# Substitutions in a minibinder against a Fido domain-containing protein

The target was a Fido domain-containing protein from unclassified Candidatus Peregrinibacteria.

Target sequence: MWWWQRGESEVSDYNVTYSKRVYKDAHVMAAYPASSLITDQEFCKALGHIQGEFLAIHPFREGNARTIKLVTNLIAVQTGRLPLAYDSSDEGRNRYIEAAKAAMLKEYDLMIALVKGALNASRPS

Starting binder sequence: WVERLFELLFRRLKDLTPEQLRLFRRALEKIMPELDDDDPDDPPPSSDAREFFYELRRMIDERMRE

Predicted complex (target, then binder):
Amino acid sequence: MWWWQRGESEVSDYNVTYSKRVYKDAHVMAAYPASSLITDQEFCKALGHIQGEFLAIHPFREGNARTIKLVTNLIAVQTGRLPLAYDSSDEGRNRYIEAAKAAMLKEYDLMIALVKGALNASRPS
Amino acid sequence: WVERLFELLFRRLKDLTPEQLRLFRRALEKIMPELDDDDPDDPPPSSDAREFFYELRRMIDERMRE
Repeated sequence: MWWWQRGESEVSDYNVTYSKRVYKDAHVMAAYPASSLITDQEFCKALGHIQGEFLAIHPFREGNARTIKLVTNLIAVQTGRLPLAYDSSDEGRNRYIEAAKAAMLKEYDLMIALVKGALNASRPS
Repeated sequence: WVERLFELLFRRLKDLTPEQLRLFRRALEKIMPELDDDDPDDPPPSSDAREFFYELRRMIDERMRE
């Protein structure tokens, strides 16, 4: 049994909000099977959308960014790519925060650009 | 609720080739030291997220032993 298993101990309003958010995120991920991520353009668009929606859902109290970055690395390797090299500098962190804010408003262009940059940085020059 | 998301991720993990699994494990291992890092700008993950990382590492290690 999963040690993640919990259900009845959470506040009712809180559970309804999380259920709605998780359902929406699962739908987003189901829309991007690995077979649909052949081109880099398709890959970056999908991962920007998935990552932006996960951050907007904010399922954990802390560690959401690290979690979803790892998830995008799983998808990257599954599609035959190297793990993405996200910019860990202060400037990169600020850009990531701005991209997450935009995703709260359903604007994914910034997050898509971040994934593209991380993809380019993962490749030998 | 979170279980549904993780179930989909774990299915993708099972589909990796051995080479892809090694690559993903490297990515995970870079994160693992940061789980206990006391950085004021990047606080440690909450217990929920930390448990996710440890379970994922366990499954990867189990797969690598096959």

All structures and effects on binding described here were computed, and none was tested experimentally.

## R12Y+E34D+P45N

R12Y+E34D+P45N left the binder's predicted hold far looser than that of the starting design, which remained the baseline. Binder Arg12 had hydrogen-bonded to target Gln78 and the Tyr32 backbone, while binder Pro45 and, marginally, Glu34 had touched target Arg66. The variant could not be placed reliably on the target, so the loss could not be traced to a particular contact.

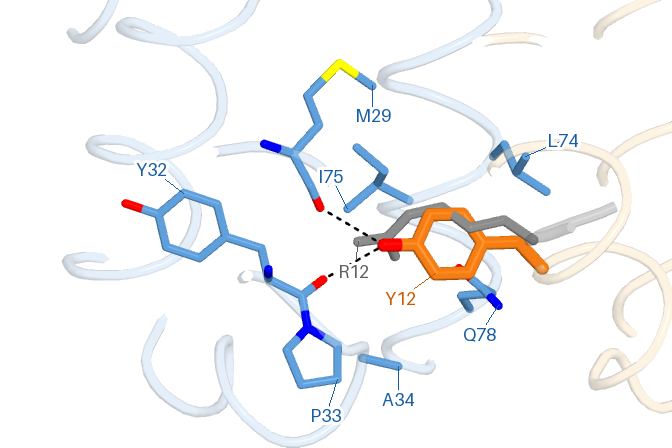
R12Y beside target Tyr32, Leu74 and Gln78, with the old side chain in gray, the new one in orange and target residues in blue. Each close-up shows one of several predicted models, with close polar atoms joined by dashes; the text counts only contacts that most of the models share.

## L28V+E34D

For the L28V+E34D variant, the computed strength of binding stayed about the same, and the baseline was kept. In the binder's second helix, the smaller Val28 still reached target Leu70, suggesting that either aliphatic side chain sufficed. Binder Asp34, like the glutamate before it, only grazed target Arg66.

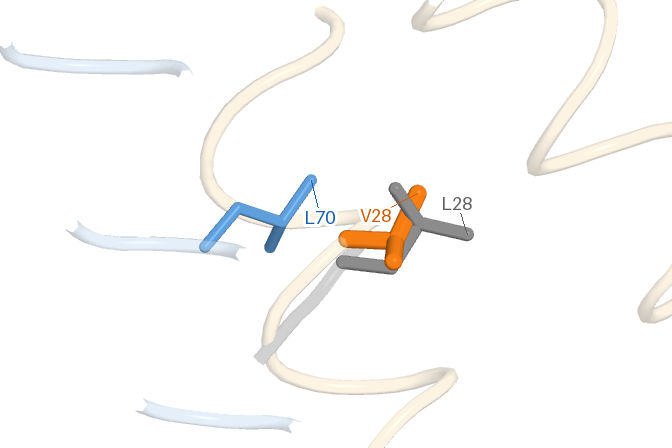
L28V beside target Leu70.

## L5K+L8E

When introduced into the binder's first helix, L5K+L8E greatly improved predicted binding and set a new baseline. Binder Leu5 had rested on target Met29 and Phe54, whereas Lys5 formed a backbone hydrogen bond with target Asp25. Binder Glu8, replacing a barely engaged leucine, also bonded to that aspartate through its backbone and lay against target Met29, while binder Phe6 gained target Phe54. Because the new bonds used the binder's main chain, the benefit may have come from better seating of the helix more than from the added charges.

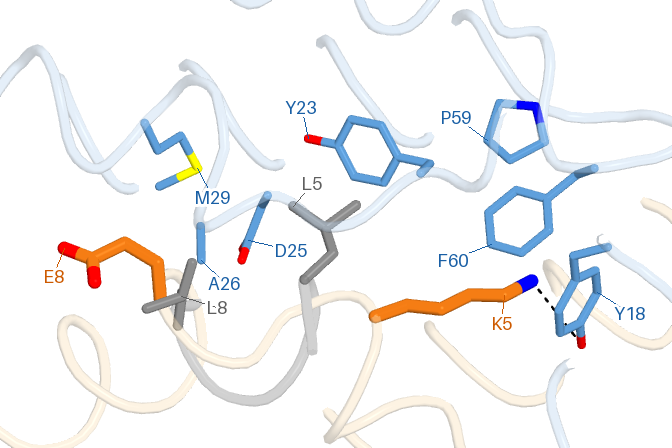
L5K+L8E near target Asp25, Ala26 and Met29.

## R4E+K5L+F52L

Carrying R4E+K5L+F52L, the binder was predicted to bind worse than the baseline, which was retained. Restoring binder Leu5 traded the bond with target Asp25 for the earlier contacts with Met29 and Phe54, and binder Glu4 only brushed target Ala26. Binder residue 52 moved from target Thr67 to Trp2 as the pose shifted. The result was consistent with a preference for Lys5, without isolating it.

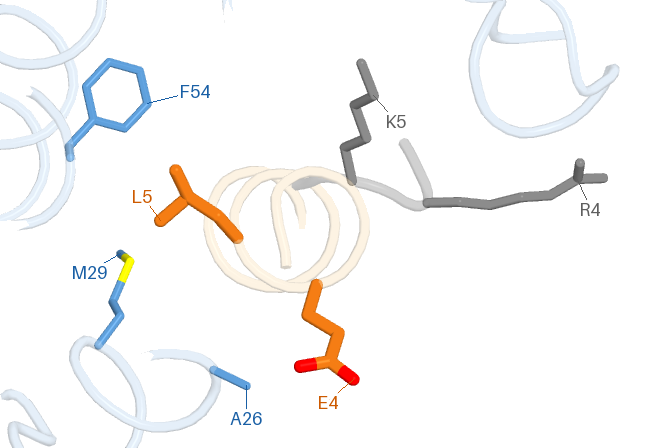
R4E+K5L near target Ala26, Met29 and Phe54, with the old binder laid onto the new pose.

## F6P+R12K

In the models, F6P+R12K appeared to compromise binding severely and was discarded. Binder Phe6 had nestled among target Tyr23, Phe54 and Phe60; proline gave up this aromatic cluster and, lacking a backbone amide hydrogen, may have disturbed the first helix. In the shifted pose, binder Lys12 kept a hydrogen bond to target Gln78 but lacked arginine's bonds to the target backbone at Met29 and Tyr32.

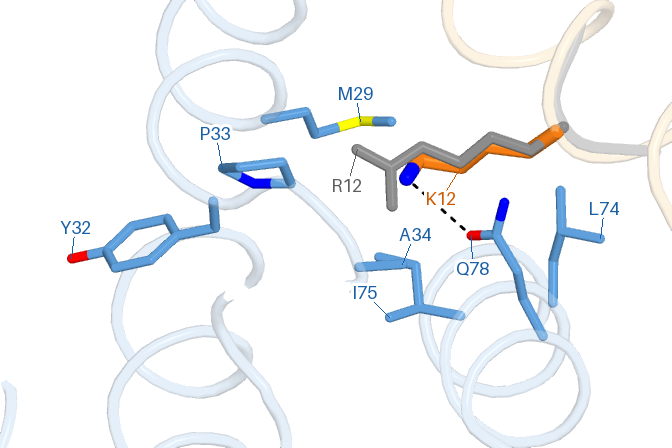
R12K beside target Met29, Tyr32, Leu74 and Gln78.

## R4E+L23Q+D39Y+D48E

R4E+L23Q+D39Y+D48E tightened the modelled hold on the target and became the baseline. Two previously unengaged binder positions joined the interface: Glu4 formed a salt bridge with target Lys24, and Tyr39 in the loop leaned on target Arg93. Binder Gln23 kept target Val77 but released Leu82 and Pro83, and binder Glu48 stayed against target Phe60. The new contacts plausibly contributed, although no substitution could be credited alone.

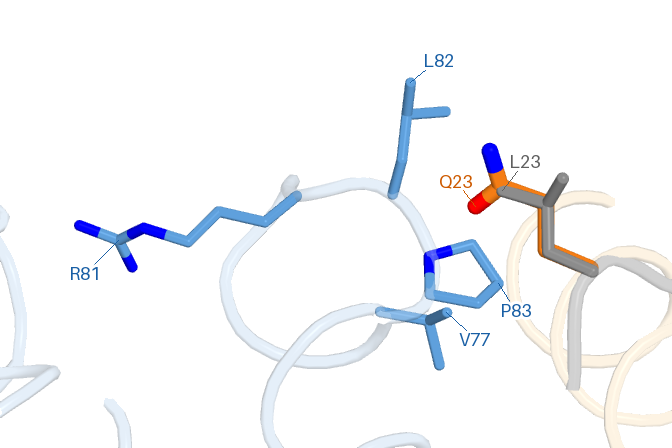
L23Q near target Val77, Leu82 and Pro83.

## W1M+A27E+F53Y

For the W1M+A27E+F53Y variant, predicted binding grew stronger, and all three substitutions were carried forward. In the binder's third helix, Tyr53 preserved the ring's contact with target Thr67 and Leu70 and added a hydrogen bond to that threonine. Tyrosine may suit this spot because a polar group borders a hydrophobic surface. Binder Glu27 touched target Pro83 as alanine had, and binder residue 1 made no lasting contact in either form.

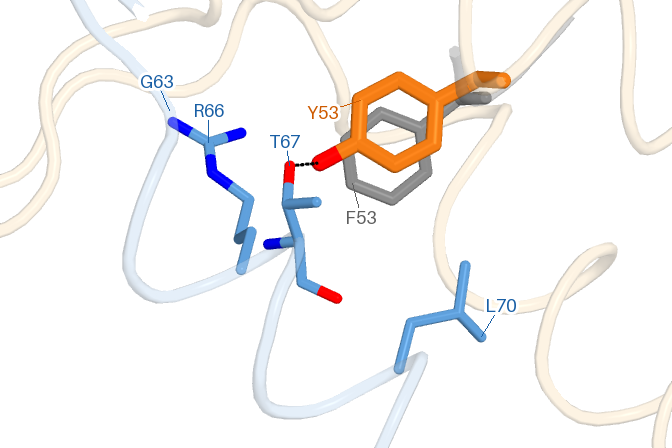
F53Y beside target Arg66, Thr67 and Leu70.

## E7D+E27P+D37S

Introducing E7D+E27P+D37S greatly impaired computed binding, so the baseline stood. The binder lost the backbone hydrogen bonds from residue 7 to target Asp25 and from residue 37 to target Arg66, along with the salt bridge from binder Asp42 to that arginine. Binder Pro27 touched target Asn73 and Pro83, but a proline within the second helix may have strained it.

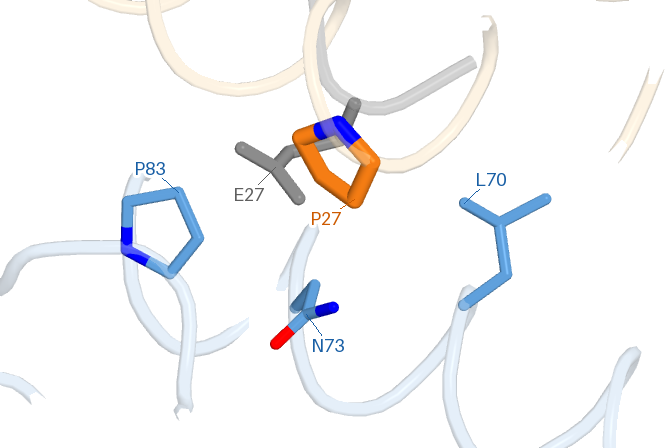
E27P near target Leu70, Asn73 and Pro83.

## L9I+E27Y

With L9I+E27Y, the binder was expected to bind much like the baseline, and neither substitution was adopted. Binder Ile9 kept leucine's contacts with target Val71 and Leu74 and added Met29 and Ile75. Binder Tyr27 reached beyond target Pro83 to Leu70 and hydrogen-bonded to target Asn73. The contacts did not explain why this broader interface brought no gain.

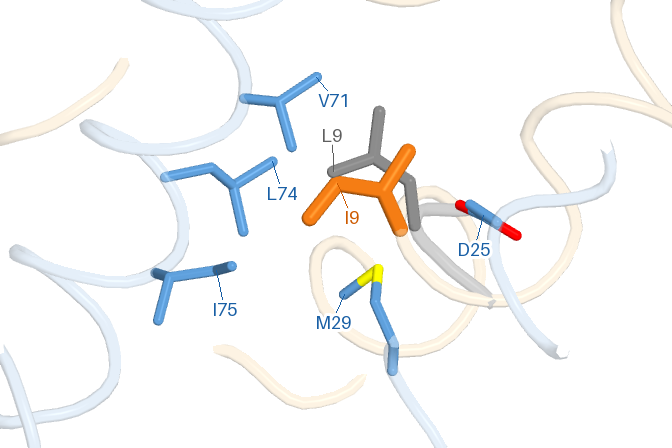
L9I among target Met29, Val71, Leu74 and Ile75.

## F24I+D42F+P45F

F24I+D42F+P45F appeared to weaken modelled binding and was set aside. In the binder's second helix, Ile24 kept target Leu74 and gained Val77 but lost the ring's reach to Leu70 and Asn73. In the binder's loop, Phe42 could not reproduce aspartate's salt bridge with target Arg66, although Phe45 still lay against that arginine. Either the reduced hydrophobic coverage or the lost charge pairing could have been responsible.

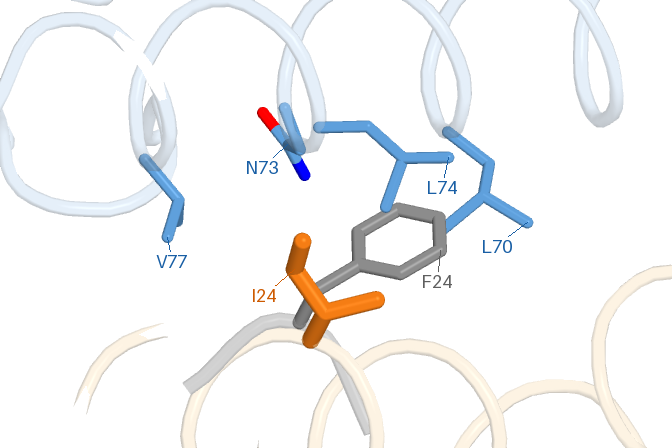
F24I beside target Leu70, Asn73, Leu74 and Val77.

## F6R+L9K+P44N+F52Q

F6R+L9K+P44N+F52Q left the predicted hold far looser, and the baseline was unchanged. Binder Phe6 had occupied the target's aromatic cluster, binder Leu9 had covered target Val71 and Leu74, and binder Phe52 had met target Thr67; binder Pro44 was peripheral. No dependable pose emerged for the variant, but placing charges against hydrophobic surfaces was a likely penalty.

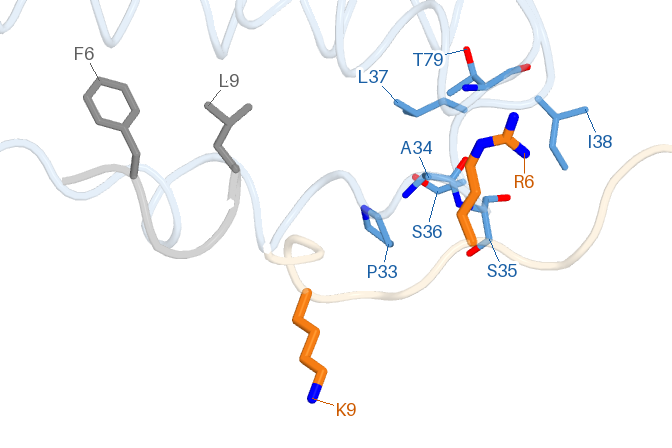
F6R+L9K laid onto the earlier design's pose, with target Pro33, Leu37, Ile38 and Thr79 among the residues drawn.

## Q23L+I31T+F52L

For the Q23L+I31T+F52L variant, computed binding strengthened, giving a new baseline. Where binder Ile31 had only skimmed target Leu70, Thr31 settled against both Leu70 and Arg66 and bonded to the latter through its backbone. Binder Glu27 also gained a hydrogen bond to target Asn73. Binder Leu23 stayed on target Val77 and binder Leu52 largely withdrew from target Thr67, so a closer fit of the second helix was a plausible explanation.

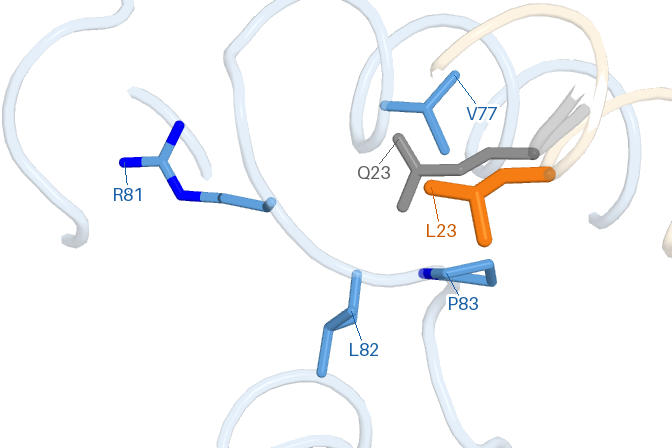
Q23L near target Val77, Leu82 and Pro83.

## E27R+S46Q+Y53W

Once introduced, E27R+S46Q+Y53W impaired predicted binding and was not retained. Binder Ser46, just before the third helix, had hydrogen-bonded to the backbone of target Glu62, whereas Gln46 found no stable partner. Binder Arg27 exchanged the bond to target Asn73 for one to the target's Leu84 backbone. Binder Trp53 reproduced tyrosine's contacts, making it the least obvious cause.

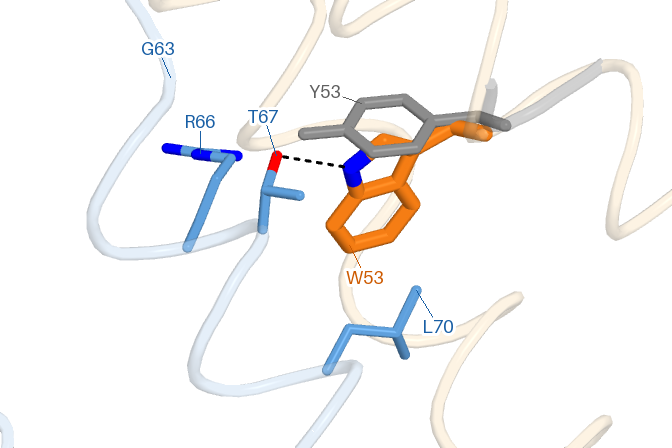
Y53W beside target Arg66, Thr67 and Leu70.

## S46Y+A49K

Carrying S46Y+A49K, the binder bound worse in the models than the baseline, which stayed in place. A larger residue at binder position 46 again lost the bonds to target Glu62. Binder Lys49 kept alanine's contact with target Phe60 and bonded to the target's Glu62 backbone, but brought a positive charge near target Arg66. Both the detached loop position and charge repulsion may have contributed.

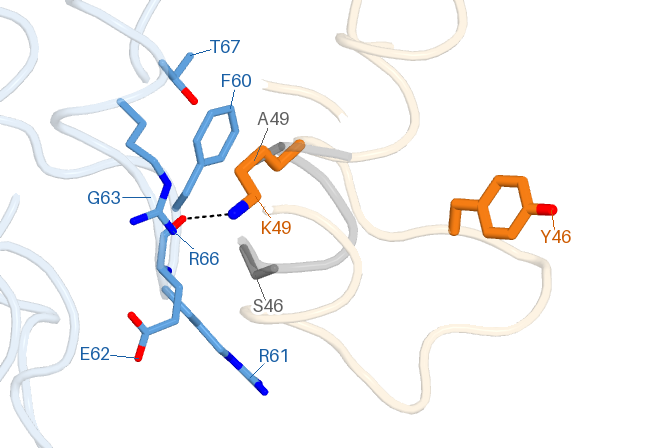
S46Y+A49K near target Phe60, Glu62 and Arg66.

## P33G+D37E+D42S+E48R

By the predictions, P33G+D37E+D42S+E48R appeared to compromise binding, and it was dropped. The binder's loop lost the salt bridges from Asp37 to target Arg66 and from Asp42 to target Arg93, although binder Asp38 took over the former. Binder Gly33 replaced a scarcely engaged proline and may have loosened the loop. Binder Arg48 remained on target Phe60 and additionally reached Tyr14.

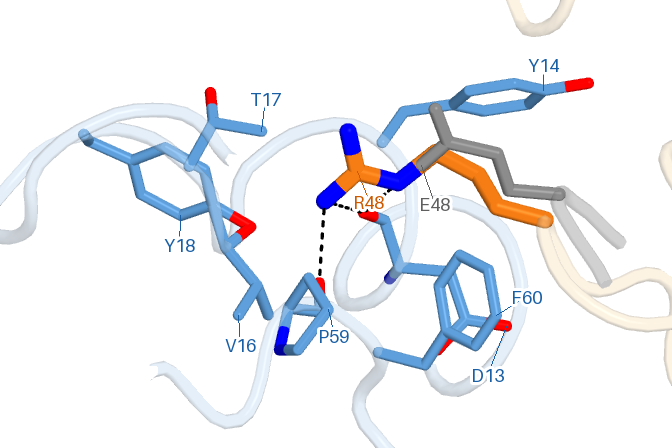
E48R near target Tyr14 and Phe60, with the old binder laid onto the new pose.

## F6M+L9F+L16S+A49G

F6M+L9F+L16S+A49G made the computed hold much looser and was rejected. Binder Met6 lost target Tyr23, and binder Gly49 lost target Phe60. Binder Ser16 hydrogen-bonded to target Gln78 but no longer covered Leu74 and Val77, while binder Phe9 kept leucine's contacts. Thinner hydrophobic packing at several sites probably added up.

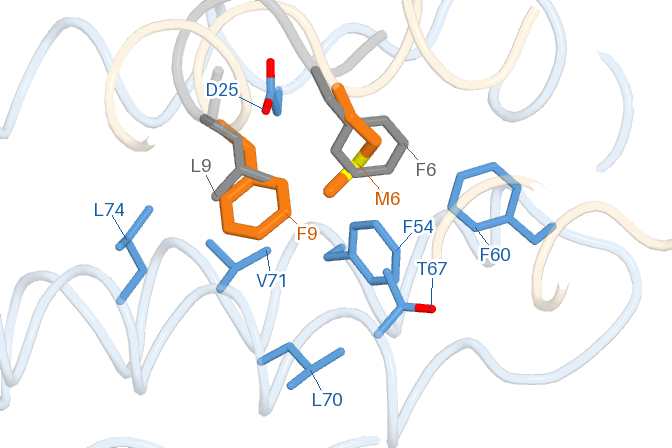
F6M+L9F among target Phe54, Phe60, Val71 and Leu74.

## L9S+L13I

For the L9S+L13I variant, predicted binding persisted at about the level of the baseline, which was kept. Binder Ser9 gave up target Val71 and Leu74 but added a side-chain hydrogen bond to target Asp25, perhaps in compensation. Binder Ile13 met target Leu74 as leucine had. A large hydrophobic residue therefore seemed dispensable at binder position 9.

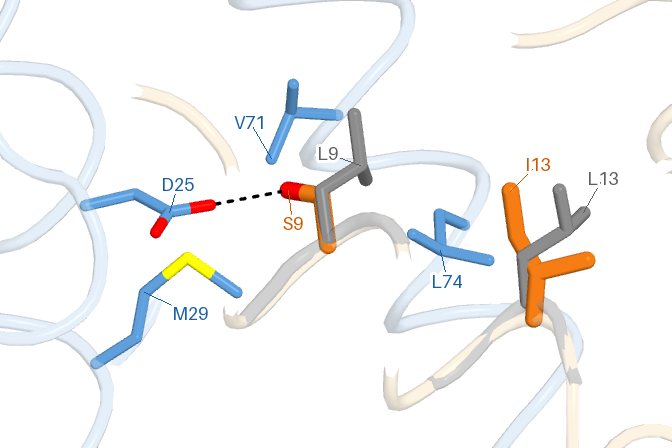
L9S+L13I near target Asp25, Val71 and Leu74.

## L28K+T31A+P45V+E48R

When placed in the binder, L28K+T31A+P45V+E48R severely impaired modelled binding and was not carried forward. Binder Leu28 and Thr31 had covered target Leu70, binder Pro45 had adjoined target Arg66, and binder Glu48 had rested on target Phe60. A lysine facing the target's hydrophobic Leu70 may have been costly, but without a reliable pose this remained conjecture.

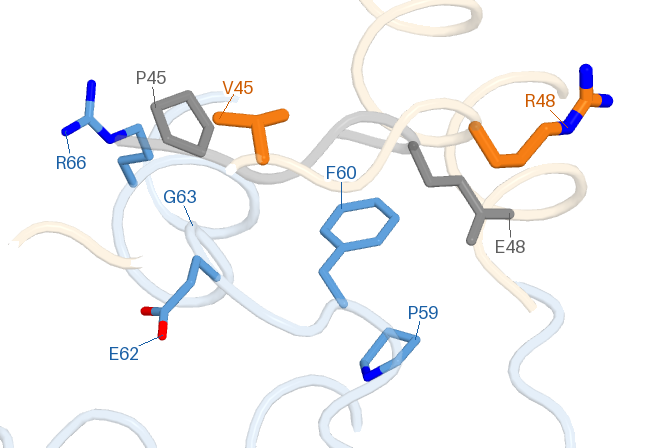
P45V+E48R laid onto the earlier design's pose, near target Phe60, Glu62 and Arg66.

## F6Y+E7R+P45E+R50G

With F6Y+E7R+P45E+R50G, the binder was predicted to bind far worse than the baseline, which was retained. Binder Tyr6 kept target Tyr23 but lost Phe54 and Phe60, perhaps because its hydroxyl fitted poorly among the rings. Binder Glu45 lost proline's contact with target Arg66 despite its complementary charge. Binder Arg7 preserved the backbone bond to target Asp25, and binder position 50 remained outside the interface, although glycine could have destabilized the third helix.

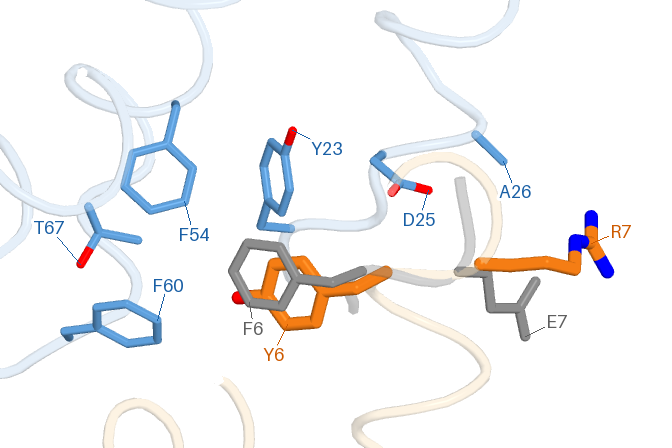
F6Y+E7R near target Tyr23, Asp25, Phe54 and Phe60.

## The resulting design and the target's preferences

The best design overall was the variant that introduced Q23L+I31T+F52L. It differed from the start by W1M+R4E+L5K+L8E+A27E+I31T+D39Y+D48E+F52L+F53Y and was predicted to bind far better, through a confidently modelled interface.

Final binder sequence: MVEEKFEELFRRLKDLTPEQLRLFRRELEKTMPELDDDYPDDPPPSSEARELYYELRRMIDERMRE

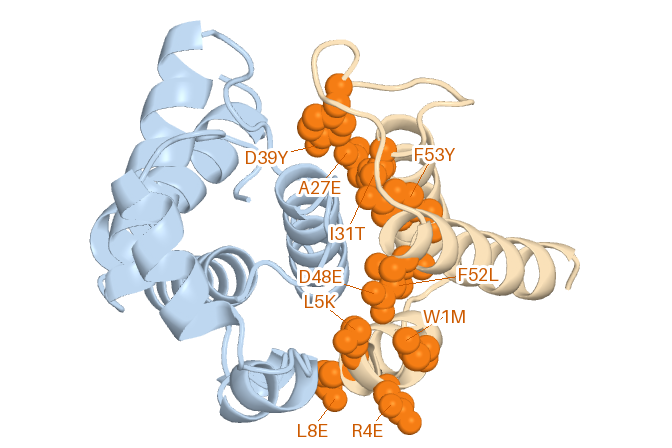
The final complex, with the target in pale blue, the binder in pale orange and side chains that differ from the start as orange spheres.

Because substitutions always came in groups, preferences at single positions remained inferences. In the binder's first helix, the predictions favored Phe6 against target Tyr23, Phe54 and Phe60, the polar pair Lys5 and Glu8 with their backbones bonded to target Asp25, and Arg12 reaching the target backbone at Met29 and Tyr32. They also favored covering target Leu70, Leu74 and Val77 with hydrophobic side chains, supplied by binder Leu16, Phe24 and Leu28. Around that surface, binder Glu27, Thr31 and Tyr53 combined packing with hydrogen bonds to target Asn73, Arg66 and Thr67, respectively. In the binder's long loop, the preferred arrangement placed Asp37 and Asp42 opposite target Arg66 and Arg93, kept Pro45, and set the small Ser46 against the target's Glu62 backbone.

Binder positions 9 and 23 accepted both polar and aliphatic side chains. In contrast, every variant that replaced binder Phe6, Arg12, Asp37, Asp42, Pro45 or Ser46 fared worse. The predictions also argued against new prolines or glycines in the helices, lysine facing target Leu70, and positive charge beside target Arg66.